Client: My target is a protein-tyrosine-phosphatase from Ferrithrix thermotolerans: MKKVADLKIAVVCAGNICRSPMAEAILKDEINKRGLTWEVASRGTGSWHQGDGADPRAIETLKRHRLDASYHRAQRFSDDDFSVFDWILVMDKENLEALRSRAKNPDMVSKIHLYLELAGSKGPLREVPDPYFGGTDNFEAVFQLLRRYTPDLIDRILAQE

The starting minibinder is: SAEEFIRAVEYIINNYKLTPEDFELLMKAASDQVTKYILQGDEENAAKHLRLYKKIKAKYKSQ

How does it sit?

Consultant: Its second and third helices face the target. Binder Val34, Thr35, Ile38 and Leu39 cover target Pro129 and a helical stretch around Asn138 and Ala141. The third helix runs along the target loop bearing Pro124 and Leu125, with salt bridges at the edges. All structures and binding effects here are computed by a model, not measured.

Client: The first round is E43Y. Binder Glu43 touches target Leu125, forms a salt bridge with Arg148 and hydrogen-bonds to Tyr149. What happens?

Consultant: Predicted affinity is about the same, so Glu43 stays. The tyrosine lies against target Leu125, Leu145 and Arg148, hydrogen-bonding to the arginine. Added packing may offset the lost charge pair.

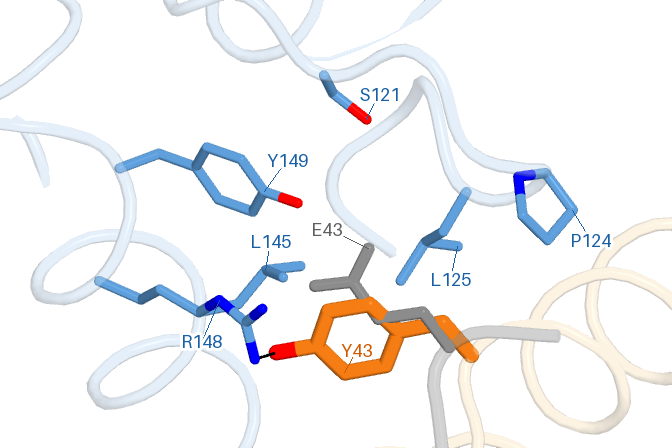
E43Y, with the old side chain gray, the new one orange, and target residues including Leu125 and Arg148 blue. The close-ups each come from a single predicted structure, whose polar contacts are dashed; some don't hold up in repeat predictions, and the text doesn't count them.

Client: What about S31T? Binder Ser31 hydrogen-bonds to target Asn138.

Consultant: There is no real change in predicted affinity, and serine remains. Threonine bonds to Asn138 through the backbone, so its extra methyl seems to offer little.

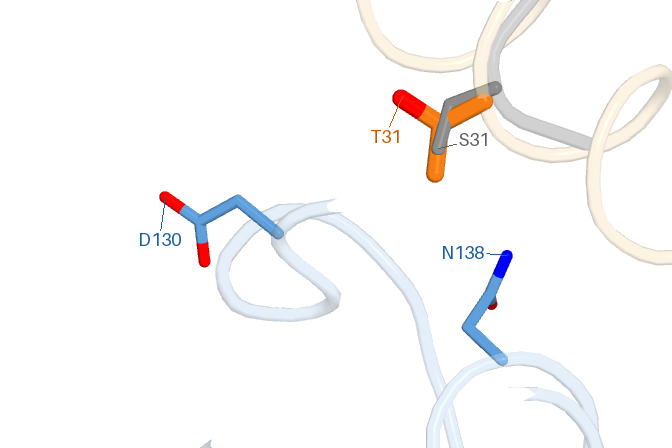
S31T beside target Asp130 and Asn138.

Client: And V34I, where the binder's valine rests on target Pro129?

Consultant: Predicted affinity is higher, making this the best design so far. Isoleucine meets the same proline, and its extra carbon probably covers the nonpolar ring more fully. Binder Ser31 now bonds to target Asn138 through the backbone.

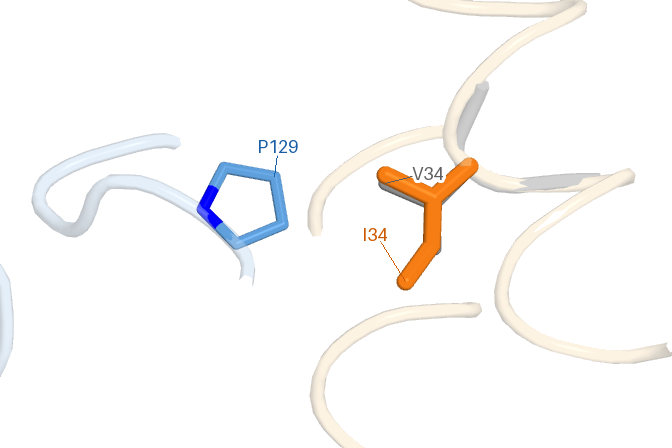
V34I beside target Pro129.

Client: Then I34A replaces that isoleucine on target Pro129.

Consultant: Predicted affinity is far lower, so Ile34 is retained. Alanine has no lasting contact with the target, though binder Leu50 picks up target Glu127. Alanine, valine and isoleucine together suggest that this position needs enough nonpolar bulk to reach the proline.

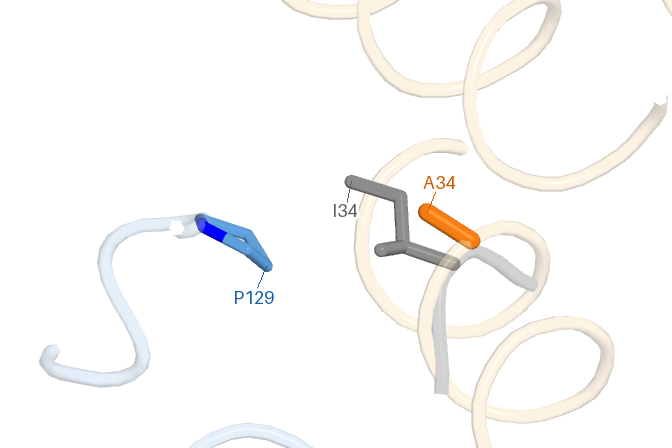
I34A beside target Pro129.

Client: How does K61R fare? In the best design so far, binder Lys61 pairs with target Glu94.

Consultant: It leaves predicted affinity essentially level, and lysine stays. Arginine forms the same salt bridge, so either positive side chain appears to serve.

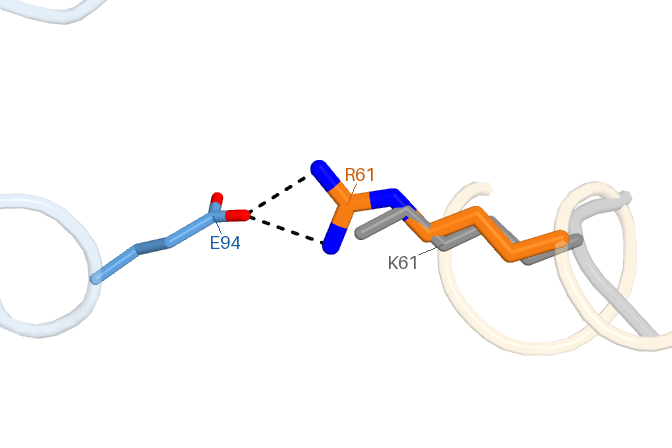
K61R beside target Glu94.

Client: K54M changes the binder lysine that forms a salt bridge with target Glu127.

Consultant: Predicted affinity hardly moves, and the swap is not kept. Methionine leans on target Glu94, while binder Leu50 touches Glu127. Either these contacts compensate or the bridge contributes little, as is common for charge pairs exposed to water.

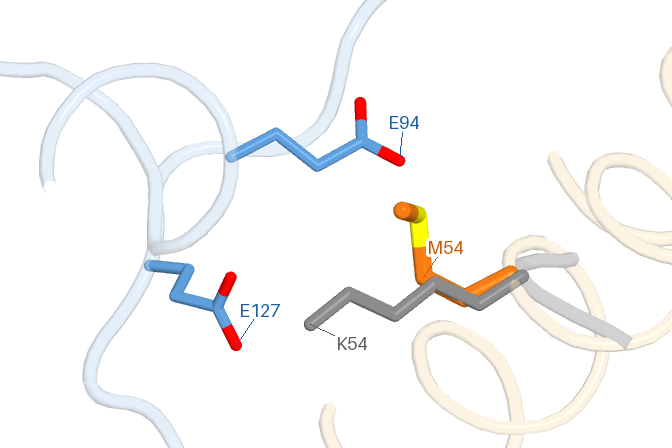
K54M with target Glu94 and Glu127.

Client: What does E43K do? Binder Glu43 still contacts target Leu125, Arg148 and Tyr149.

Consultant: It gives lower predicted affinity and is dropped. Lysine keeps a hydrogen bond to Tyr149 and touches target Pro124, but brings a positive charge close to Arg148. Both it and binder Ala47 lose Leu125. Since uncharged tyrosine is tolerated, repulsion and poorer packing are likelier causes than the missing bridge alone.

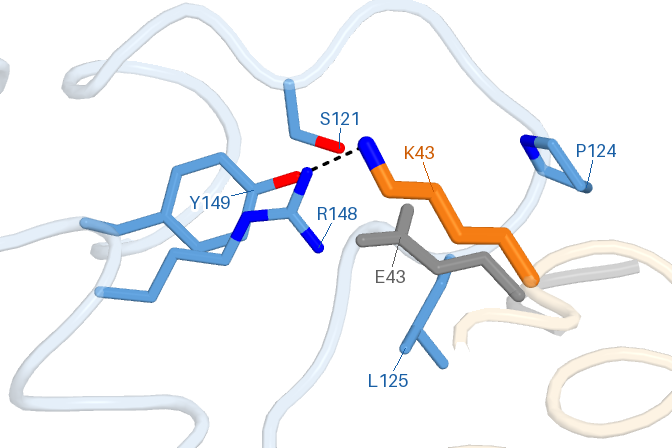
E43K near target Pro124, Leu125, Arg148 and Tyr149.

Client: Next is L50G, at a binder leucine that sits against target Pro129.

Consultant: Predicted affinity is lower, so Leu50 stays. Glycine makes no stable target contact, and binder Ile38 loses target Leu145. The swap probably uncovers part of the proline, and glycine's flexibility may also loosen the helix.

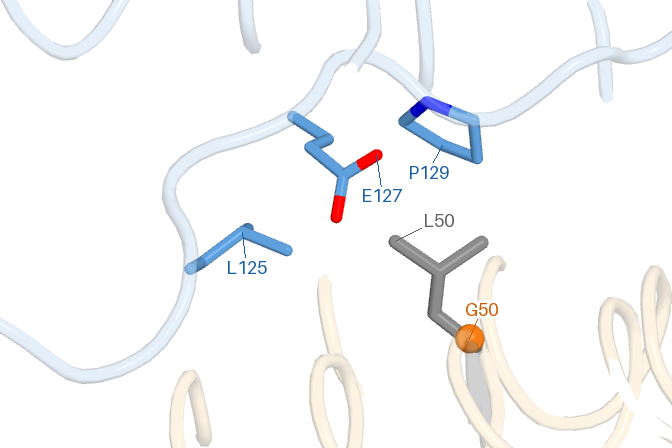
L50G near target Leu125, Glu127 and Pro129.

Client: How about E43Q+A47R? Binder Glu43 has its contacts with target Leu125, Arg148 and Tyr149, and binder Ala47 nestles against target Pro124 and Leu125.

Consultant: Together they yield lower predicted affinity, and neither is kept. Glutamine touches Pro124 and Leu125 and hydrogen-bonds to Tyr149 and the Leu125 backbone, but lacks the salt bridge. Arginine touches only Pro124, and binder Ile38 loses target Ala141. A long, charged side chain may fit poorly against this loop, but the two effects cannot be separated.

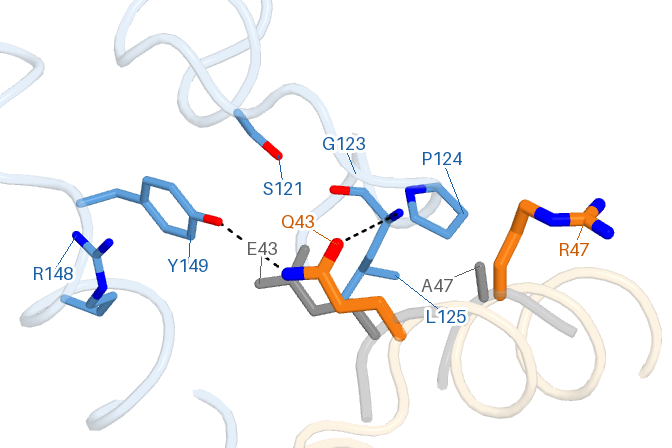
E43Q+A47R near target Pro124, Leu125, Arg148 and Tyr149.

Client: And A46Y? Binder Ala46 only grazes target Leu125.

Consultant: Here predicted affinity is lower, so alanine remains. Tyrosine reaches target Leu125 and Pro129 and hydrogen-bonds to the Glu127 backbone. However, binder Ile38, Leu39 and Ala47 lose target Leu145, Ala141 and Leu125, respectively. The ring may wedge the surfaces apart, costing more than it adds.

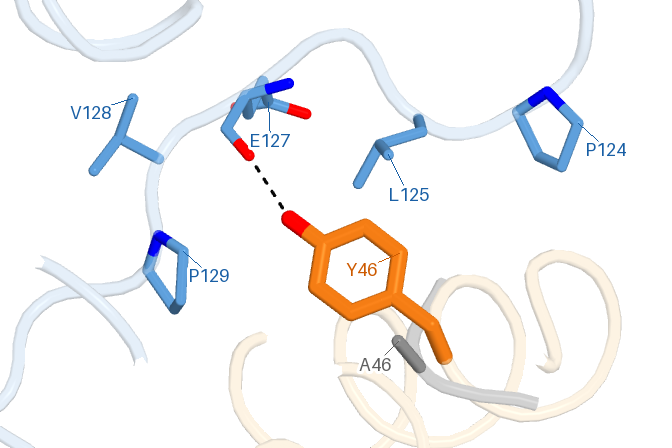
A46Y near target Leu125, Glu127 and Pro129.

Client: What comes of E24V+K61Y? Binder Glu24 lies against target Phe133, and binder Lys61 pairs with target Glu94.

Consultant: Predicted affinity is much the same, and the pair is set aside. Valine still meets Phe133, while tyrosine has no consistent partner. The Lys61 bridge looks dispensable, unless the valine masks its loss.

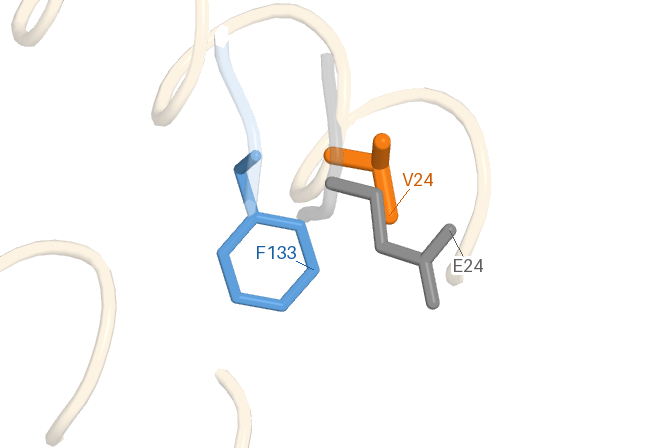
E24V beside target Phe133.

Client: E24G removes the side chain with which binder Glu24 touches target Phe133.

Consultant: No appreciable shift in predicted affinity follows, so Glu24 stays. Glycine loses the contact, and binder Ser31 loses its bond to target Asn138, but binder Phe23 now meets Phe133. That neighbor may be filling in.

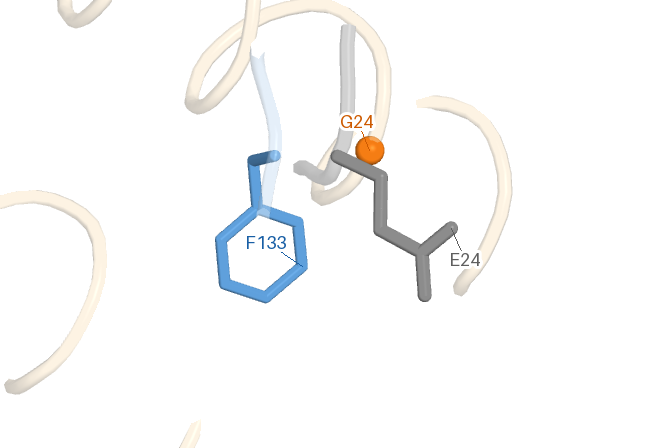
E24G beside target Phe133.

Client: What about L39F? In the best design so far, binder Leu39 touches target Ala141.

Consultant: Predicted affinity is higher, and Phe39 joins Ile34 in the best design so far. The ring spans target Ala141 and Glu140, although binder Ile38 loses target Pro129 and Leu145. Alanine's small side chain plausibly leaves room for a broad ring to lie along the target helix.

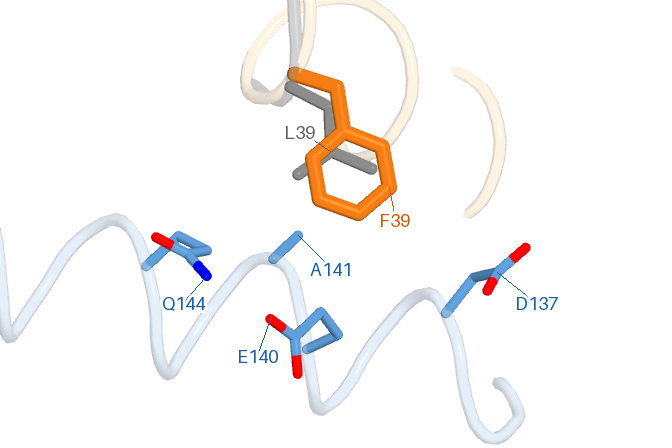
L39F with target Asp137, Glu140, Ala141 and Gln144.

Client: Now T35Q+E43Y. Binder Thr35 sits on target Asp137, Asn138 and Ala141 and hydrogen-bonds to Asn138. Binder Glu43 contacts target Leu125, Arg148 and Tyr149.

Consultant: This round's predicted affinity is far lower, and both swaps are discarded. Glutamine keeps the packing but not the hydrogen bond, and binder Ser31 also loses its bond to Asn138. Tyrosine touches target Leu125 and Leu145, with no bond to Arg148. E43Y alone makes little difference to the starting design, which casts suspicion on T35Q, but the background differs and T35Q is not tried alone.

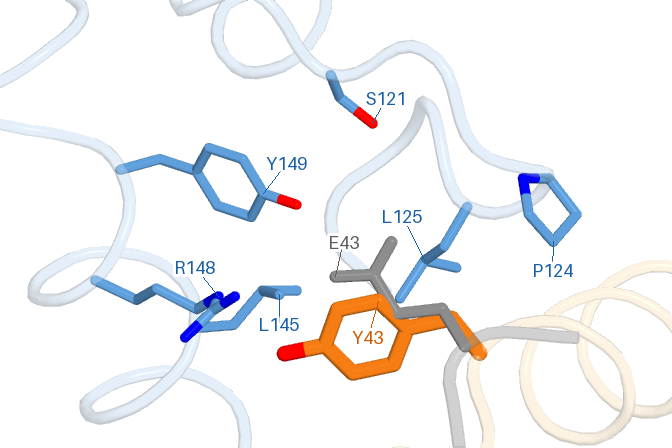
E43Y near target Leu125, Leu145, Arg148 and Tyr149.

Client: And E24F, again at the binder glutamate against target Phe133?

Consultant: Predicted affinity is roughly unchanged, so glutamate is retained. The new ring meets Phe133, while binder Glu44 loses target Pro124. With glycine and phenylalanine both tolerated, side-chain size seems to matter little here.

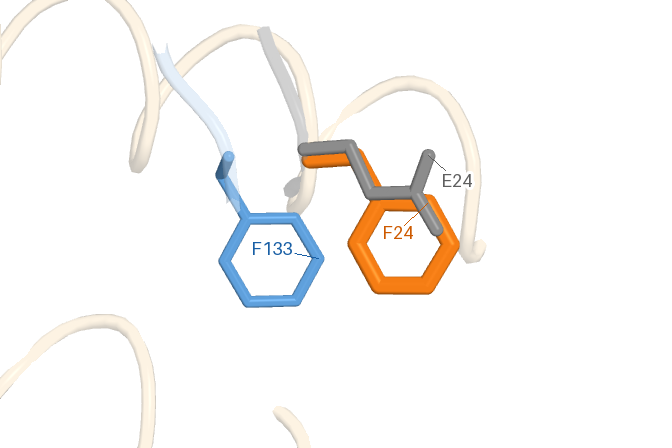
E24F beside target Phe133.

Client: What does Y11D+D22T do? Neither Tyr11, in the binder's first helix, nor Asp22, in its second, is in stable contact with the target.

Consultant: Predicted affinity is higher, and both swaps are carried forward. Neither new residue has a lasting target contact. Elsewhere, binder Phe23 gains target Phe133 and binder Ala46 gains target Leu125, while binder Glu44 loses target Pro124. A subtle change in how the helices settle is possible, but the contacts do not clearly explain the gain, and neither swap can be credited alone.

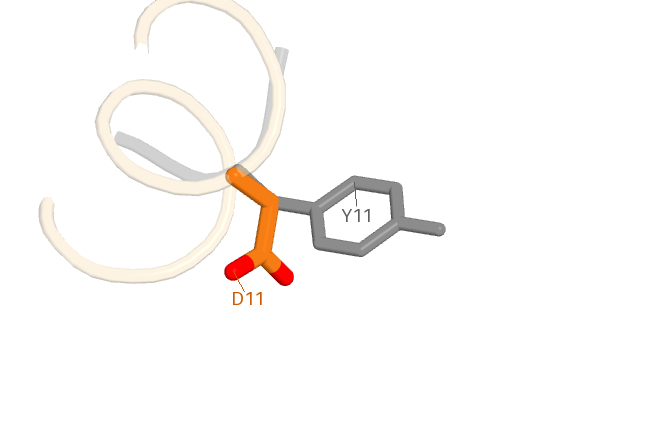
Y11D, with no target residue close enough to be drawn.

Client: Which design is best overall?

Consultant: The one carrying Y11D+D22T+V34I+L39F. Its predicted affinity is far higher than the starting design's, and its interface is modelled with confidence. Its sequence is: SAEEFIRAVEDIINNYKLTPETFELLMKAASDQITKYIFQGDEENAAKHLRLYKKIKAKYKSQ

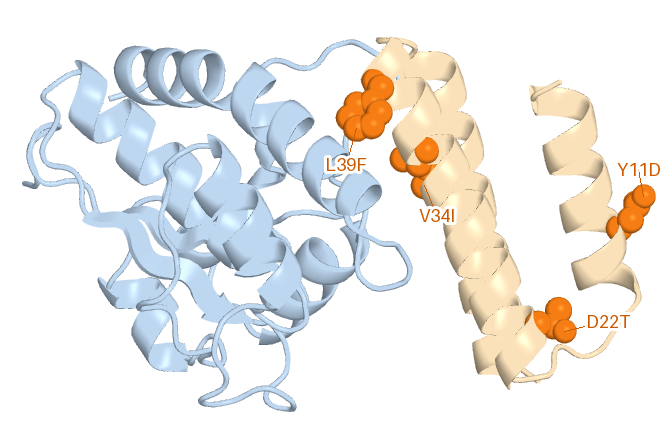
The final complex, with the target pale blue, the binder pale orange and side chains that differ from the start as orange spheres.

Client: So what does this target want from a binder?

Consultant: The predictions favor nonpolar cover for target Pro129, from isoleucine at binder position 34 and leucine at 50, with Ile38 alongside. They also favor phenylalanine at binder position 39, over target Glu140 and Ala141. Binder Thr35 and its hydrogen bond to target Asn138 look worth preserving, as does a small residue at binder position 47 against target Pro124 and Leu125, though both inferences rest on paired swaps.

Binder position 46 does better with alanine than tyrosine. Position 43 suits glutamate, and tolerates tyrosine in the starting design. Binder positions 24, 31, 54 and 61 are more forgiving, and the pair Asp11 and Thr22 is favored despite lying outside the interface.

The predictions argue against trimming the side chains over target Pro129, crowding the loop around target Leu125, or placing a positive charge beside target Arg148.